Interviewer: One phenylalanine catches my eye on this target: an aromatic ring in a loop, with charged residues not far away. The target is hypoxanthine phosphoribosyltransferase, an enzyme that recycles purine bases.

Target sequence: MKERVEVMISADAISKRLEEMAEQIYEDFGGEQVELVCVLKGAVMTLTELSKRLKMPVTMSFMDVSSYGNGTESSGKIKILRDLDEDISGKNVLLIEDIIDSGRTLSHLRDLLLKREPKSFKICTLLDKPDRRVADVPVDYVGFTIPDAFVVGYGLDYAQRYRNLNYVGILHFDEA

Starting binder, 63 residues: MELTEEDFEALEDLSPQEMFRVLEEVKDDEEVFEQLVKFVEEIEDDEFKSYAKRFVELIRKNR

Computed backbone of the complex, before any changes:
């Protein structure tokens, strides 16, 4: 069985879309400082490329969560593997994810972060797969709405592979 | 460690791509990993099963 990646969203298309979102984000936050909260690992490329296009002051924080409750602590339906280094209370927060599928993990993460009382809270995802959605979570900035396909690239991986592609592609398994 | 009924209930709503992230997260806990593999095999989505089967083979090969 041979793996093949079909380009779905080119690097140029992603670059153009990130510029558009950055302008909207700037307007919506009124040019005020924003704390970018990145969910590791998949959102790293979206975070870094979006941040380069944001014209207001930005700070960055990183967290790592699991949709499986294994571990020593639980926060509802998700487990925090690495929490933020600093308090987000009173800050303008923009949560950055690579993709929203079911919305279940993101919905729980949203509820958890809102309890920390940020000044404002918005969500940006590079990709949206609405056909799999079960949880009603508002996403304020969507890069691209895509069909129900297995996607890799731009931070999205399969077994840690393809994460460094500068585009988003559909992963196929072809017969050898 | 064993998965609870609540854990399986939360897993039922995940997309194939989300499920692969969970399998990756637990791959080093053989008991939990094998419980998830059994759960995945009961899912009726044939395309999902095809991706999951390949992912499971890759993880087992690299152990």
């Amino acid at each position: 069985m041979k793996e093949r990646v079909e380009v779905m969203i080119s690097a140029d298309a992603i670059s153009k879309r990130l510029e558009e979102m950055a302008e909207q984000i700037y307007e919506d936050f009124g040019g005020e400082q924003v704390e970018l909260v990145c969910v590791l690992k998949g959102a790293v490329m979206t975070l870094t490329e979006l941040s380069k296009r944001l014209k207001m002051p930005v700070t960055m924080s990183f967290m790592d969560v699991s949709s499986y409750g294994n571990g020593t602590e639980s926060s509802g339906k998700i487990k925090i593997l690495r929490d933020l280094d600093e308090d987000i209370s009173g800050k303008n927060v923009l949560l950055i994810e690579d993709i929203i599928d079911s919305g279940r993990t993101l919905s729980h993460l949203r509820d958890l972060l809102l309890k920390r009382e940020p000044k404002s809270f918005k969500i940006c995802t590079l990709l949206d797969k609405p056909d799999r959605r079960v949880a009603d979570v508002p996403v304020d900035y969507v890069g691209f709405t895509i069909p129900d396909a297995f996607v890799v690239g731009y931070g999205l991986d399969y077994a840690q592979r393809y994460r460094n592609l500068n585009y988003v592609g559909i992963l196929h398994f072809d017969e050898a | 460690m064993e998965l609870t009924e609540e854990d399986f209930e939360a897993l039922e709503d995940l997309s194939p791509q989300e499920m692969f992230r969970v399998l990756e997260e637990v791959k080093d806990d053989e008991e939990v990993f094998e419980q998830l593999v059994k759960f995945v095999e009961e899912i009726e989505d044939d395309e999902f099963k095809s991706y999951a089967k390949r992912f499971v083979e890759l993880i087992r090969k690299n152990r």

The phenylalanine is the target's F150. What meets it at the start?

Designer: The binder's Q17 and F20, on helix 2, and Y51, on helix 4. Around them the target offers charge, at D98, D101, R104, K129 and R132, and more aromatic surface at Y68, Y158 and F173. One caution: structures and outcomes here all come from a structure prediction model, and no assay has measured any of them.

Interviewer: The first step is L14M, in the loop before helix 2. What does it do?

Designer: Predicted binding is unchanged, so the working design stays as it is. L14 only grazes the target's S67 and S102, and M14 only grazes S67 and R132. P16 loses its packing on R132. Methionine is about as large and greasy as leucine, which may be why little shifts.

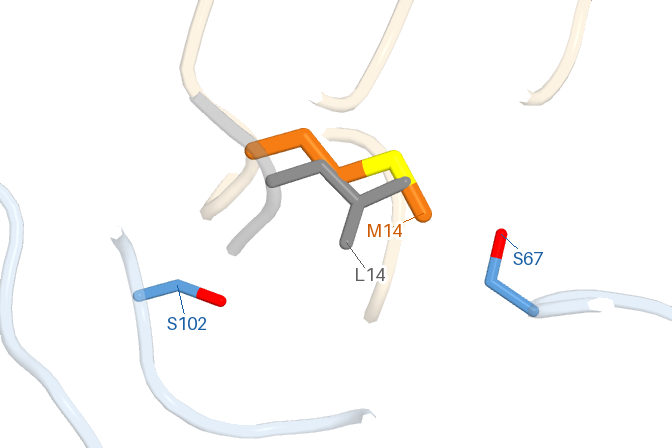
Old side chain in gray, new one in orange and target in blue: L14M near S67 and S102. These views use one predicted model apiece and draw its polar contacts as dashes; the discussion ignores those that don't recur across predictions.

Interviewer: Next come Q17N on helix 2 and F55K on helix 4, together.

Designer: Predicted binding is reduced, and neither mutation is kept. Q17 hydrogen-bonds to K129 and to the backbone of V151, and packs on F150 and V151. N17 keeps all of that except the V151 packing. F55 packs on Y158 and A159, while K55 has no steady contact. A likely reason is that a charged lysine suits this greasy patch poorly, but the pair can't be separated here.

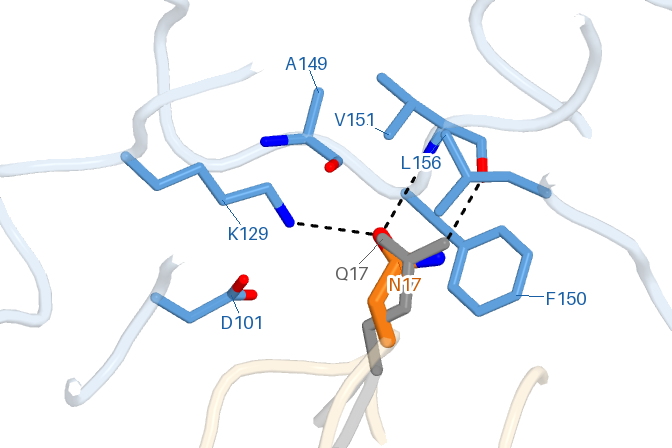
Q17N beside the target's K129, F150 and V151.

Interviewer: Then Q17F with its neighbor E18H.

Designer: Predicted binding is greatly reduced, and the working design stands. The model can't place this variant reliably, so there are no new contacts to read. What is at stake is Q17's bonds to K129 and V151, and E18's hydrogen bonds to S102, side chain and backbone. Phenylalanine has no polar group to replace Q17's bonds, which may contribute, but E18H could matter as much.

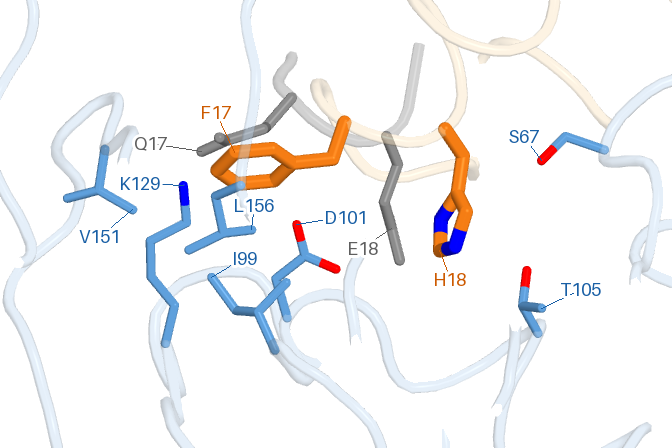
Q17F and E18H near the target's D101, K129 and V151.

Interviewer: What about a different aromatic there, Q17Y, joined by L58M on helix 4?

Designer: Unchanged, as far as predicted binding goes, so nothing is carried forward. Y17 gives up K129 but still packs on F150, adds I99, and keeps a hydrogen bond to the backbone of V151. M58 packs on A159, where L58 made only light contact. Tyrosine's hydroxyl may be what lets it stand in for glutamine.

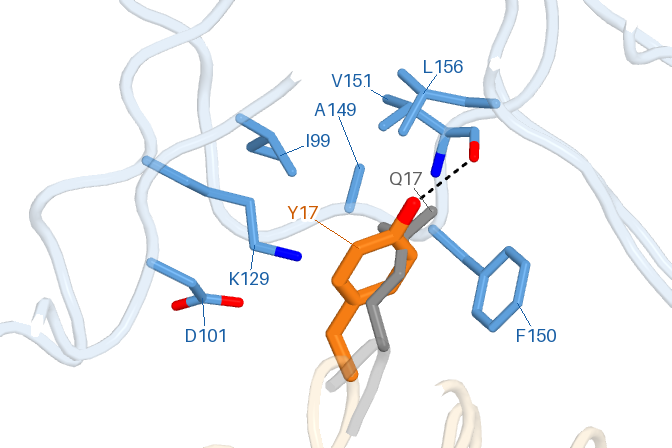
Q17Y among the target's I99, K129, F150 and V151.

Interviewer: The next step is E18D+E25K, both on helix 2.

Designer: This pair leaves predicted binding reduced, and it is dropped. D18 keeps a hydrogen bond to S102 but loses the one to its backbone, along with the packing on D101 and S102. K25 trades E25's hydrogen bond to S66 for a salt bridge with D64, bonds to the backbone of V65 and reaches L81. Q17 also loses K129. Aspartate's shorter side chain may explain the thinner contact at 18, though K25 may share the blame.

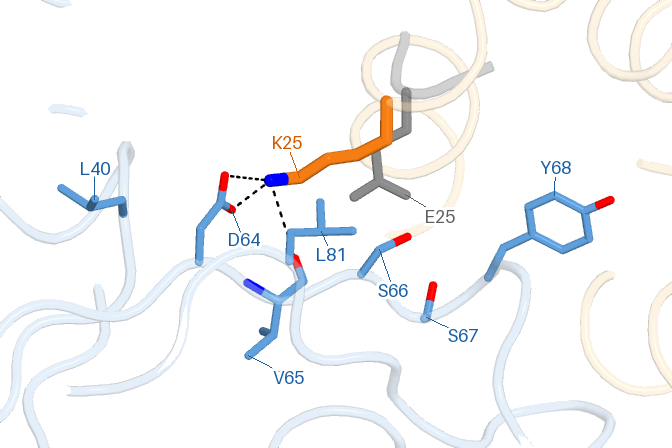
E25K with the target's D64, V65, S66 and L81.

Interviewer: Now a single mutation, R21H, in the middle of helix 2.

Designer: Predicted binding is unchanged, and R21 stays. The arginine forms a salt bridge with D98; the histidine instead hydrogen-bonds to D157. E24 also ends up close to D157, acid against acid. One polar contact with an acidic residue replaces another, which may be why the result holds level.

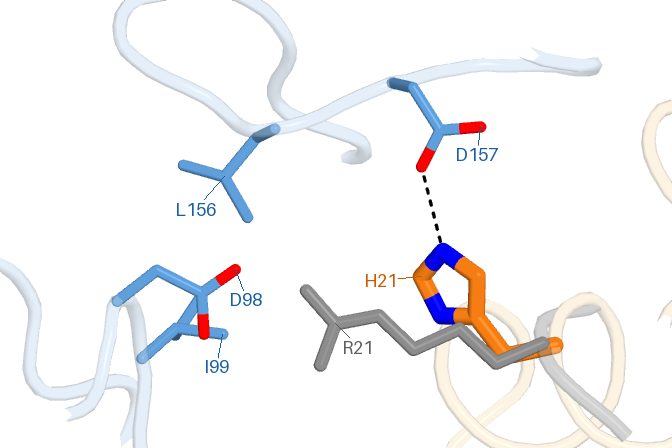
R21H between the target's D98 and D157.

Interviewer: Two on helix 4: Y51F+R54H.

Designer: No change in predicted binding, and neither is adopted. F51 loses Y51's hydrogen bond to the backbone of L171 but still packs on F150 and F173. H54 drops the target's M1, keeps F173, and gains hydrogen bonds to the target's E3 and Y158. Perhaps the ring at 51 counts for more than its hydroxyl, unless H54 is covering a small loss.

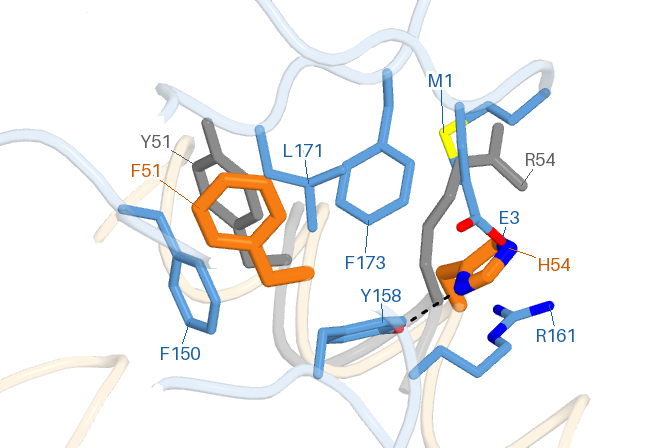
Y51F and R54H near the target's F150, Y158, L171 and F173.

Interviewer: Back to position 18 with E18S, plus V32S on helix 3.

Designer: Predicted binding is reduced, so the working design keeps both originals. S18 hydrogen-bonds to D101 but loses every contact with S102. V32 only brushes Y68, and S32 has no steady contact at all. New packing by P16 on F150 and by L58 on Y158 doesn't rescue the result, and Q17 loses K129. Serine may simply be too short to do glutamate's job, though V32S is a second possible cause.

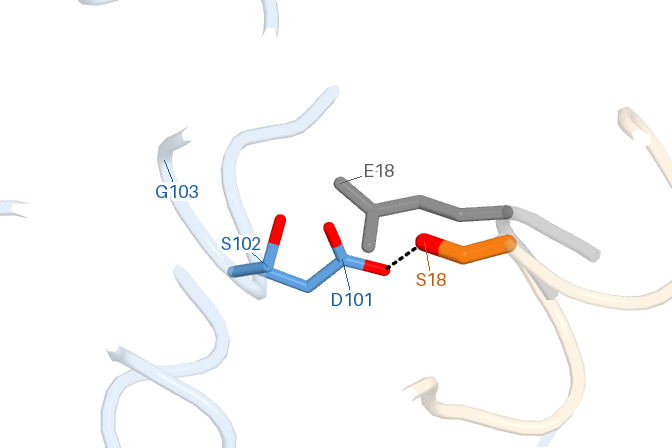
E18S near the target's D101, S102 and G103.

Interviewer: D13E on helix 1 comes next, again with R54H.

Designer: Unchanged in predicted binding, and not carried forward. E13 keeps the salt bridge with R104 but no longer packs on V134. H54 again bonds to the target's E3 and Y158. Elsewhere D7 gains a hydrogen bond to Y68, while V26 loses its packing there. The negative charge facing R104 survives the swap, which probably keeps this position level.

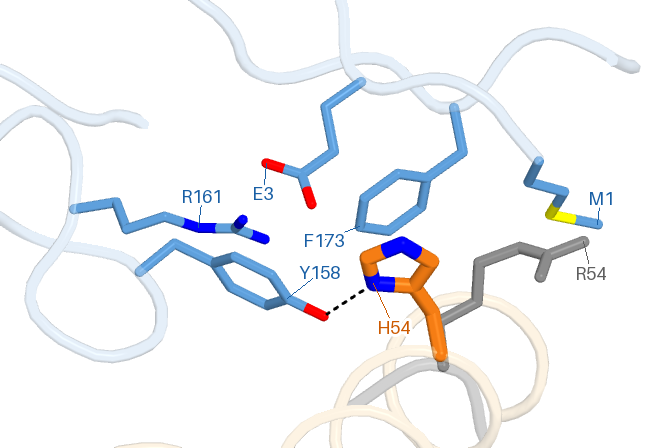
R54H near the target's M1, E3, Y158 and F173.

Interviewer: R54H appears once more, now with F20Y on helix 2.

Designer: Predicted binding again holds steady, and the working design does not move. Y20 packs on F150 and Y158 just as F20 does, and adds a hydrogen bond to the backbone of A159. H54 keeps the target's M1 and F173 and bonds to Y158. D7 gains a salt bridge with K77, but Y51 loses its packing on F150 and P16 loses R132. The gains and losses may cancel.

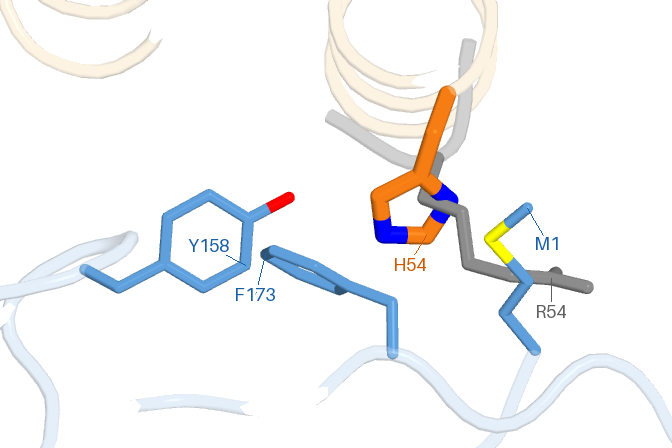
R54H near the target's M1, Y158 and F173.

Interviewer: How about A10E on helix 1 with V32M on helix 3?

Designer: Predicted binding is unchanged, so both are left out. A10 barely meets R104, whereas E10 forms a salt bridge with it, hydrogen-bonds to Y68 and packs on K77. M32 packs on Y68, which V32 only brushes. That is a lot of new contact for no predicted gain, and the contacts don't say why.

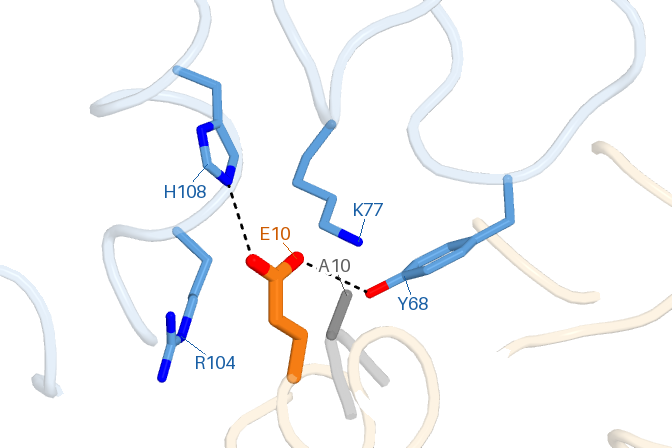
A10E near the target's Y68, K77 and R104.

Interviewer: Then E18R+Y51D, which changes the charge on two helices.

Designer: Predicted binding is greatly reduced, and the pair is rejected. Once more the model finds no dependable placement, so only the old contacts can be discussed: E18's bonds to S102, and Y51's packing on F150 and F173. A charged aspartate is a poor stand-in for a ring between two phenylalanines, which is one plausible reason. E18R may be equally harmful.

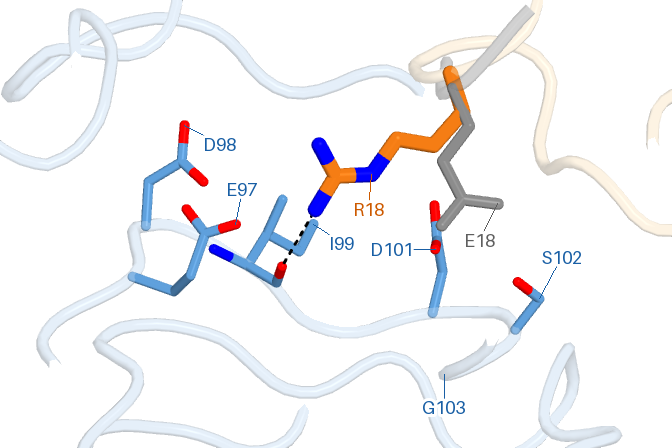
E18R near the target's D98, D101 and S102.

Interviewer: The following step is E6D on helix 1 with R54Y on helix 4.

Designer: Predicted binding is unchanged, and neither is kept. E6 has only a light contact with K77, and D6 has none that lasts. Y54 holds the target's M1 and F173, adds packing on E3 and Y158, and hydrogen-bonds to E3. Y51, however, loses its bond to the backbone of L171, which may offset the extra contact.

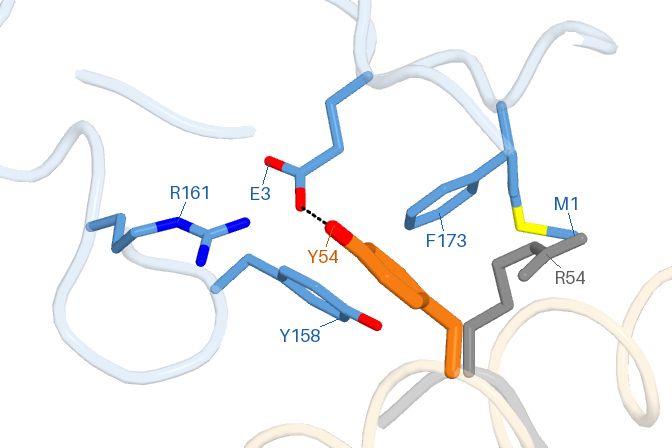
R54Y among the target's M1, E3, Y158 and F173.

Interviewer: P16L stands alone, at the start of helix 2.

Designer: Predicted binding is improved, and P16L joins the working design. P16 packs on R132; L16 packs on F150 instead. The backbone of L14 now hydrogen-bonds to R132, and E25 bonds to S67. There are costs: R21 loses its salt bridge with D98, and the backbone of F55 loses its bond to Y158. A greasy leucine against an aromatic ring is a natural match, and that may outweigh them.

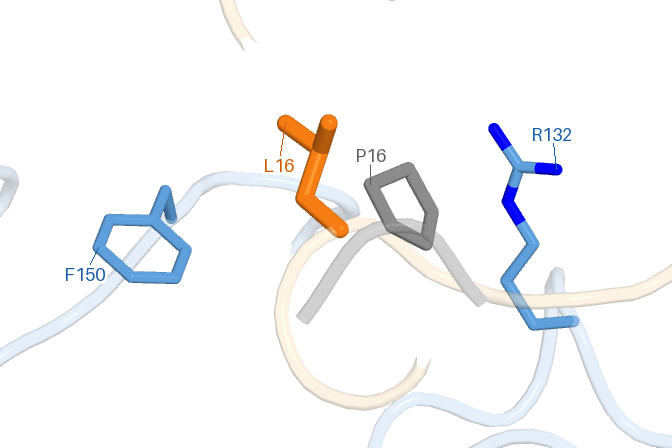
P16L between the target's R132 and F150.

Interviewer: With L16 in place, the next step is Y51L+L58R on helix 4.

Designer: This leaves predicted binding greatly reduced, and the working design keeps Y51 and L58. L51 still packs on F173 but loses F150 and the bond to the backbone of L171. L58 packs on Y158 and A159, while R58 only grazes A159. F48 also loses R132. Leucine has no aromatic ring to offer F150, a likely factor, but L58R may do as much damage.

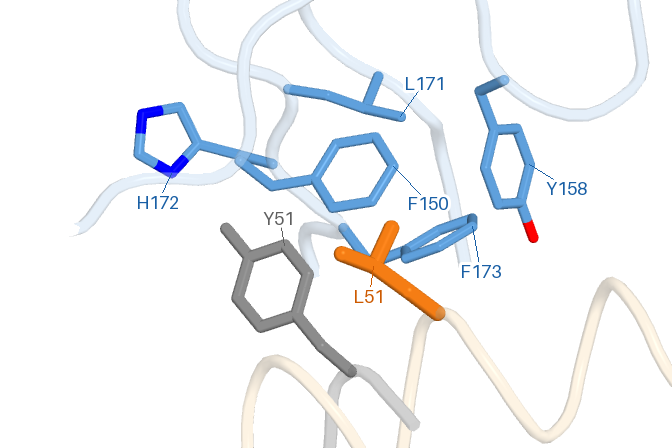
Y51L near the target's F150, L171 and F173.

Interviewer: Q17N returns, this time with M1R at the binder's first residue.

Designer: Predicted binding is improved, and both mutations are carried forward. M1 packs on N70; R1 packs on G71 and hydrogen-bonds to its backbone. N17 matches Q17 contact for contact: K129, F150 and the backbone of V151. L16 also adds packing on A149 and a backbone bond to D148. Asparagine carries the same amide group as glutamine, which may be why nothing is lost at 17. The gain itself belongs to the pair.

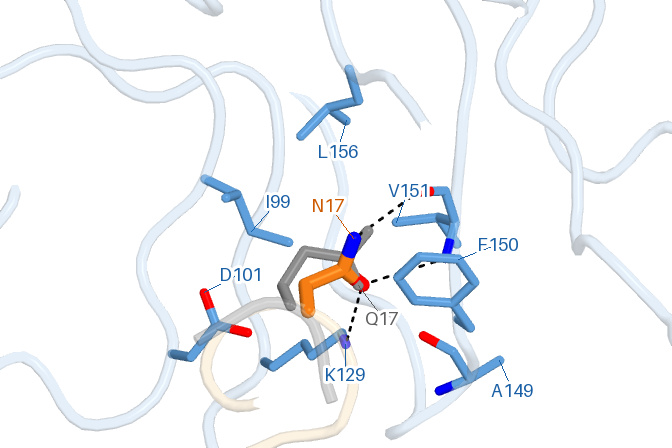
Q17N near the target's K129, F150 and V151.

Interviewer: And L14M+F20Y, two mutations already seen in other company?

Designer: Predicted binding is improved, and both are kept. M14 now packs on Y68 and retains the backbone bond to R132. Y20 still packs on F150 and Y158 and adds a hydrogen bond to the backbone of A159. D7 gains contact with Y68, and A10 with R104. Tyrosine keeps the ring and adds a polar group, which may help. Yet on the starting design L14M alone changed nothing, nor did F20Y with R54H, so the credit stays shared and may depend on the earlier mutations.

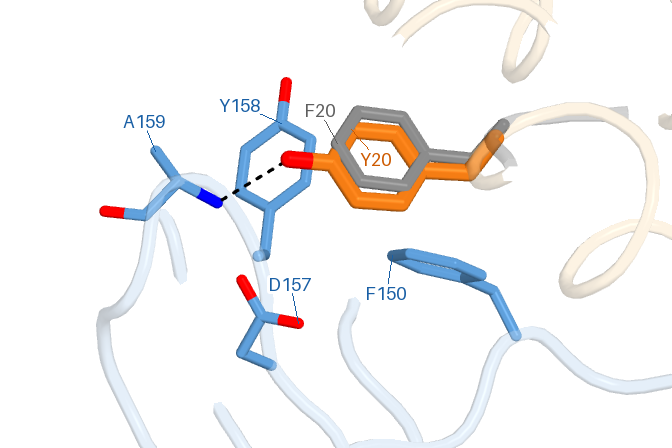
F20Y near the target's F150, Y158 and A159.

Interviewer: Which design stands at the end?

Designer: The one carrying M1R, L14M, P16L, Q17N and F20Y. Its predicted binding is greatly improved over the start, though whether it binds in reality is unknown.

Final design: RELTEEDFEALEDMSLNEMYRVLEEVKDDEEVFEQLVKFVEEIEDDEFKSYAKRFVELIRKNR

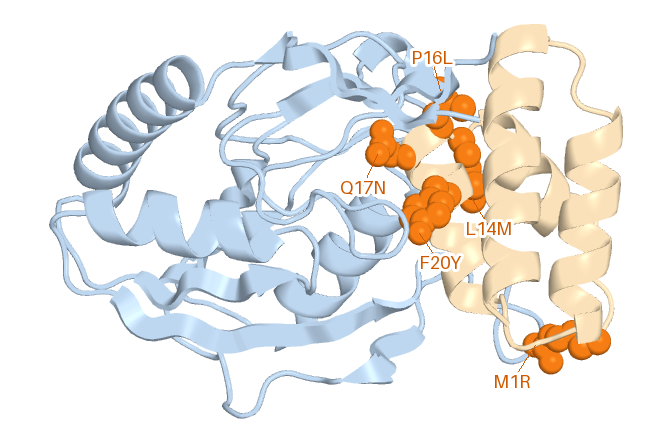
The whole final complex, with the target in pale blue, the binder in pale orange and the changed side chains as orange spheres.

Interviewer: So what does this target want from a binder?

Designer: Above all, the predictions favor greasy and aromatic side chains around F150. Leucine at 16 is the clearest case, because it improves predicted binding on its own. Position 20 suits a ring, phenylalanine or tyrosine. Position 51 also seems to want one: phenylalanine holds level, while leucine and aspartate each appear in a greatly reduced pair.

Interviewer: And the polar positions?

Designer: At 17, the predictions favor a side chain that can hydrogen-bond to the backbone of V151. Glutamine and asparagine do so while also reaching K129, and tyrosine is tolerated without K129. At 18, glutamate looks worth keeping for S102, despite sitting near the acidic D101. Histidine, aspartate, serine and arginine all come with reduced predicted binding, though always beside another mutation. At 13, an acid facing R104 is favored, and aspartate or glutamate will serve.

Interviewer: Where is there freedom, and what should be avoided?

Designer: Position 54 accepts arginine, histidine or tyrosine, and 21 accepts arginine or histidine, so neither looks decisive. The thing to avoid is charge on the greasy side of helix 4. Lysine at 55, arginine at 58 and aspartate at 51 all sit in steps that lose predicted binding, though none is tested alone. Q17N later appears in an improved pair, which shifts some suspicion onto F55K without proving it. And A10E is a reminder that extra contacts, even a salt bridge, don't guarantee a predicted gain.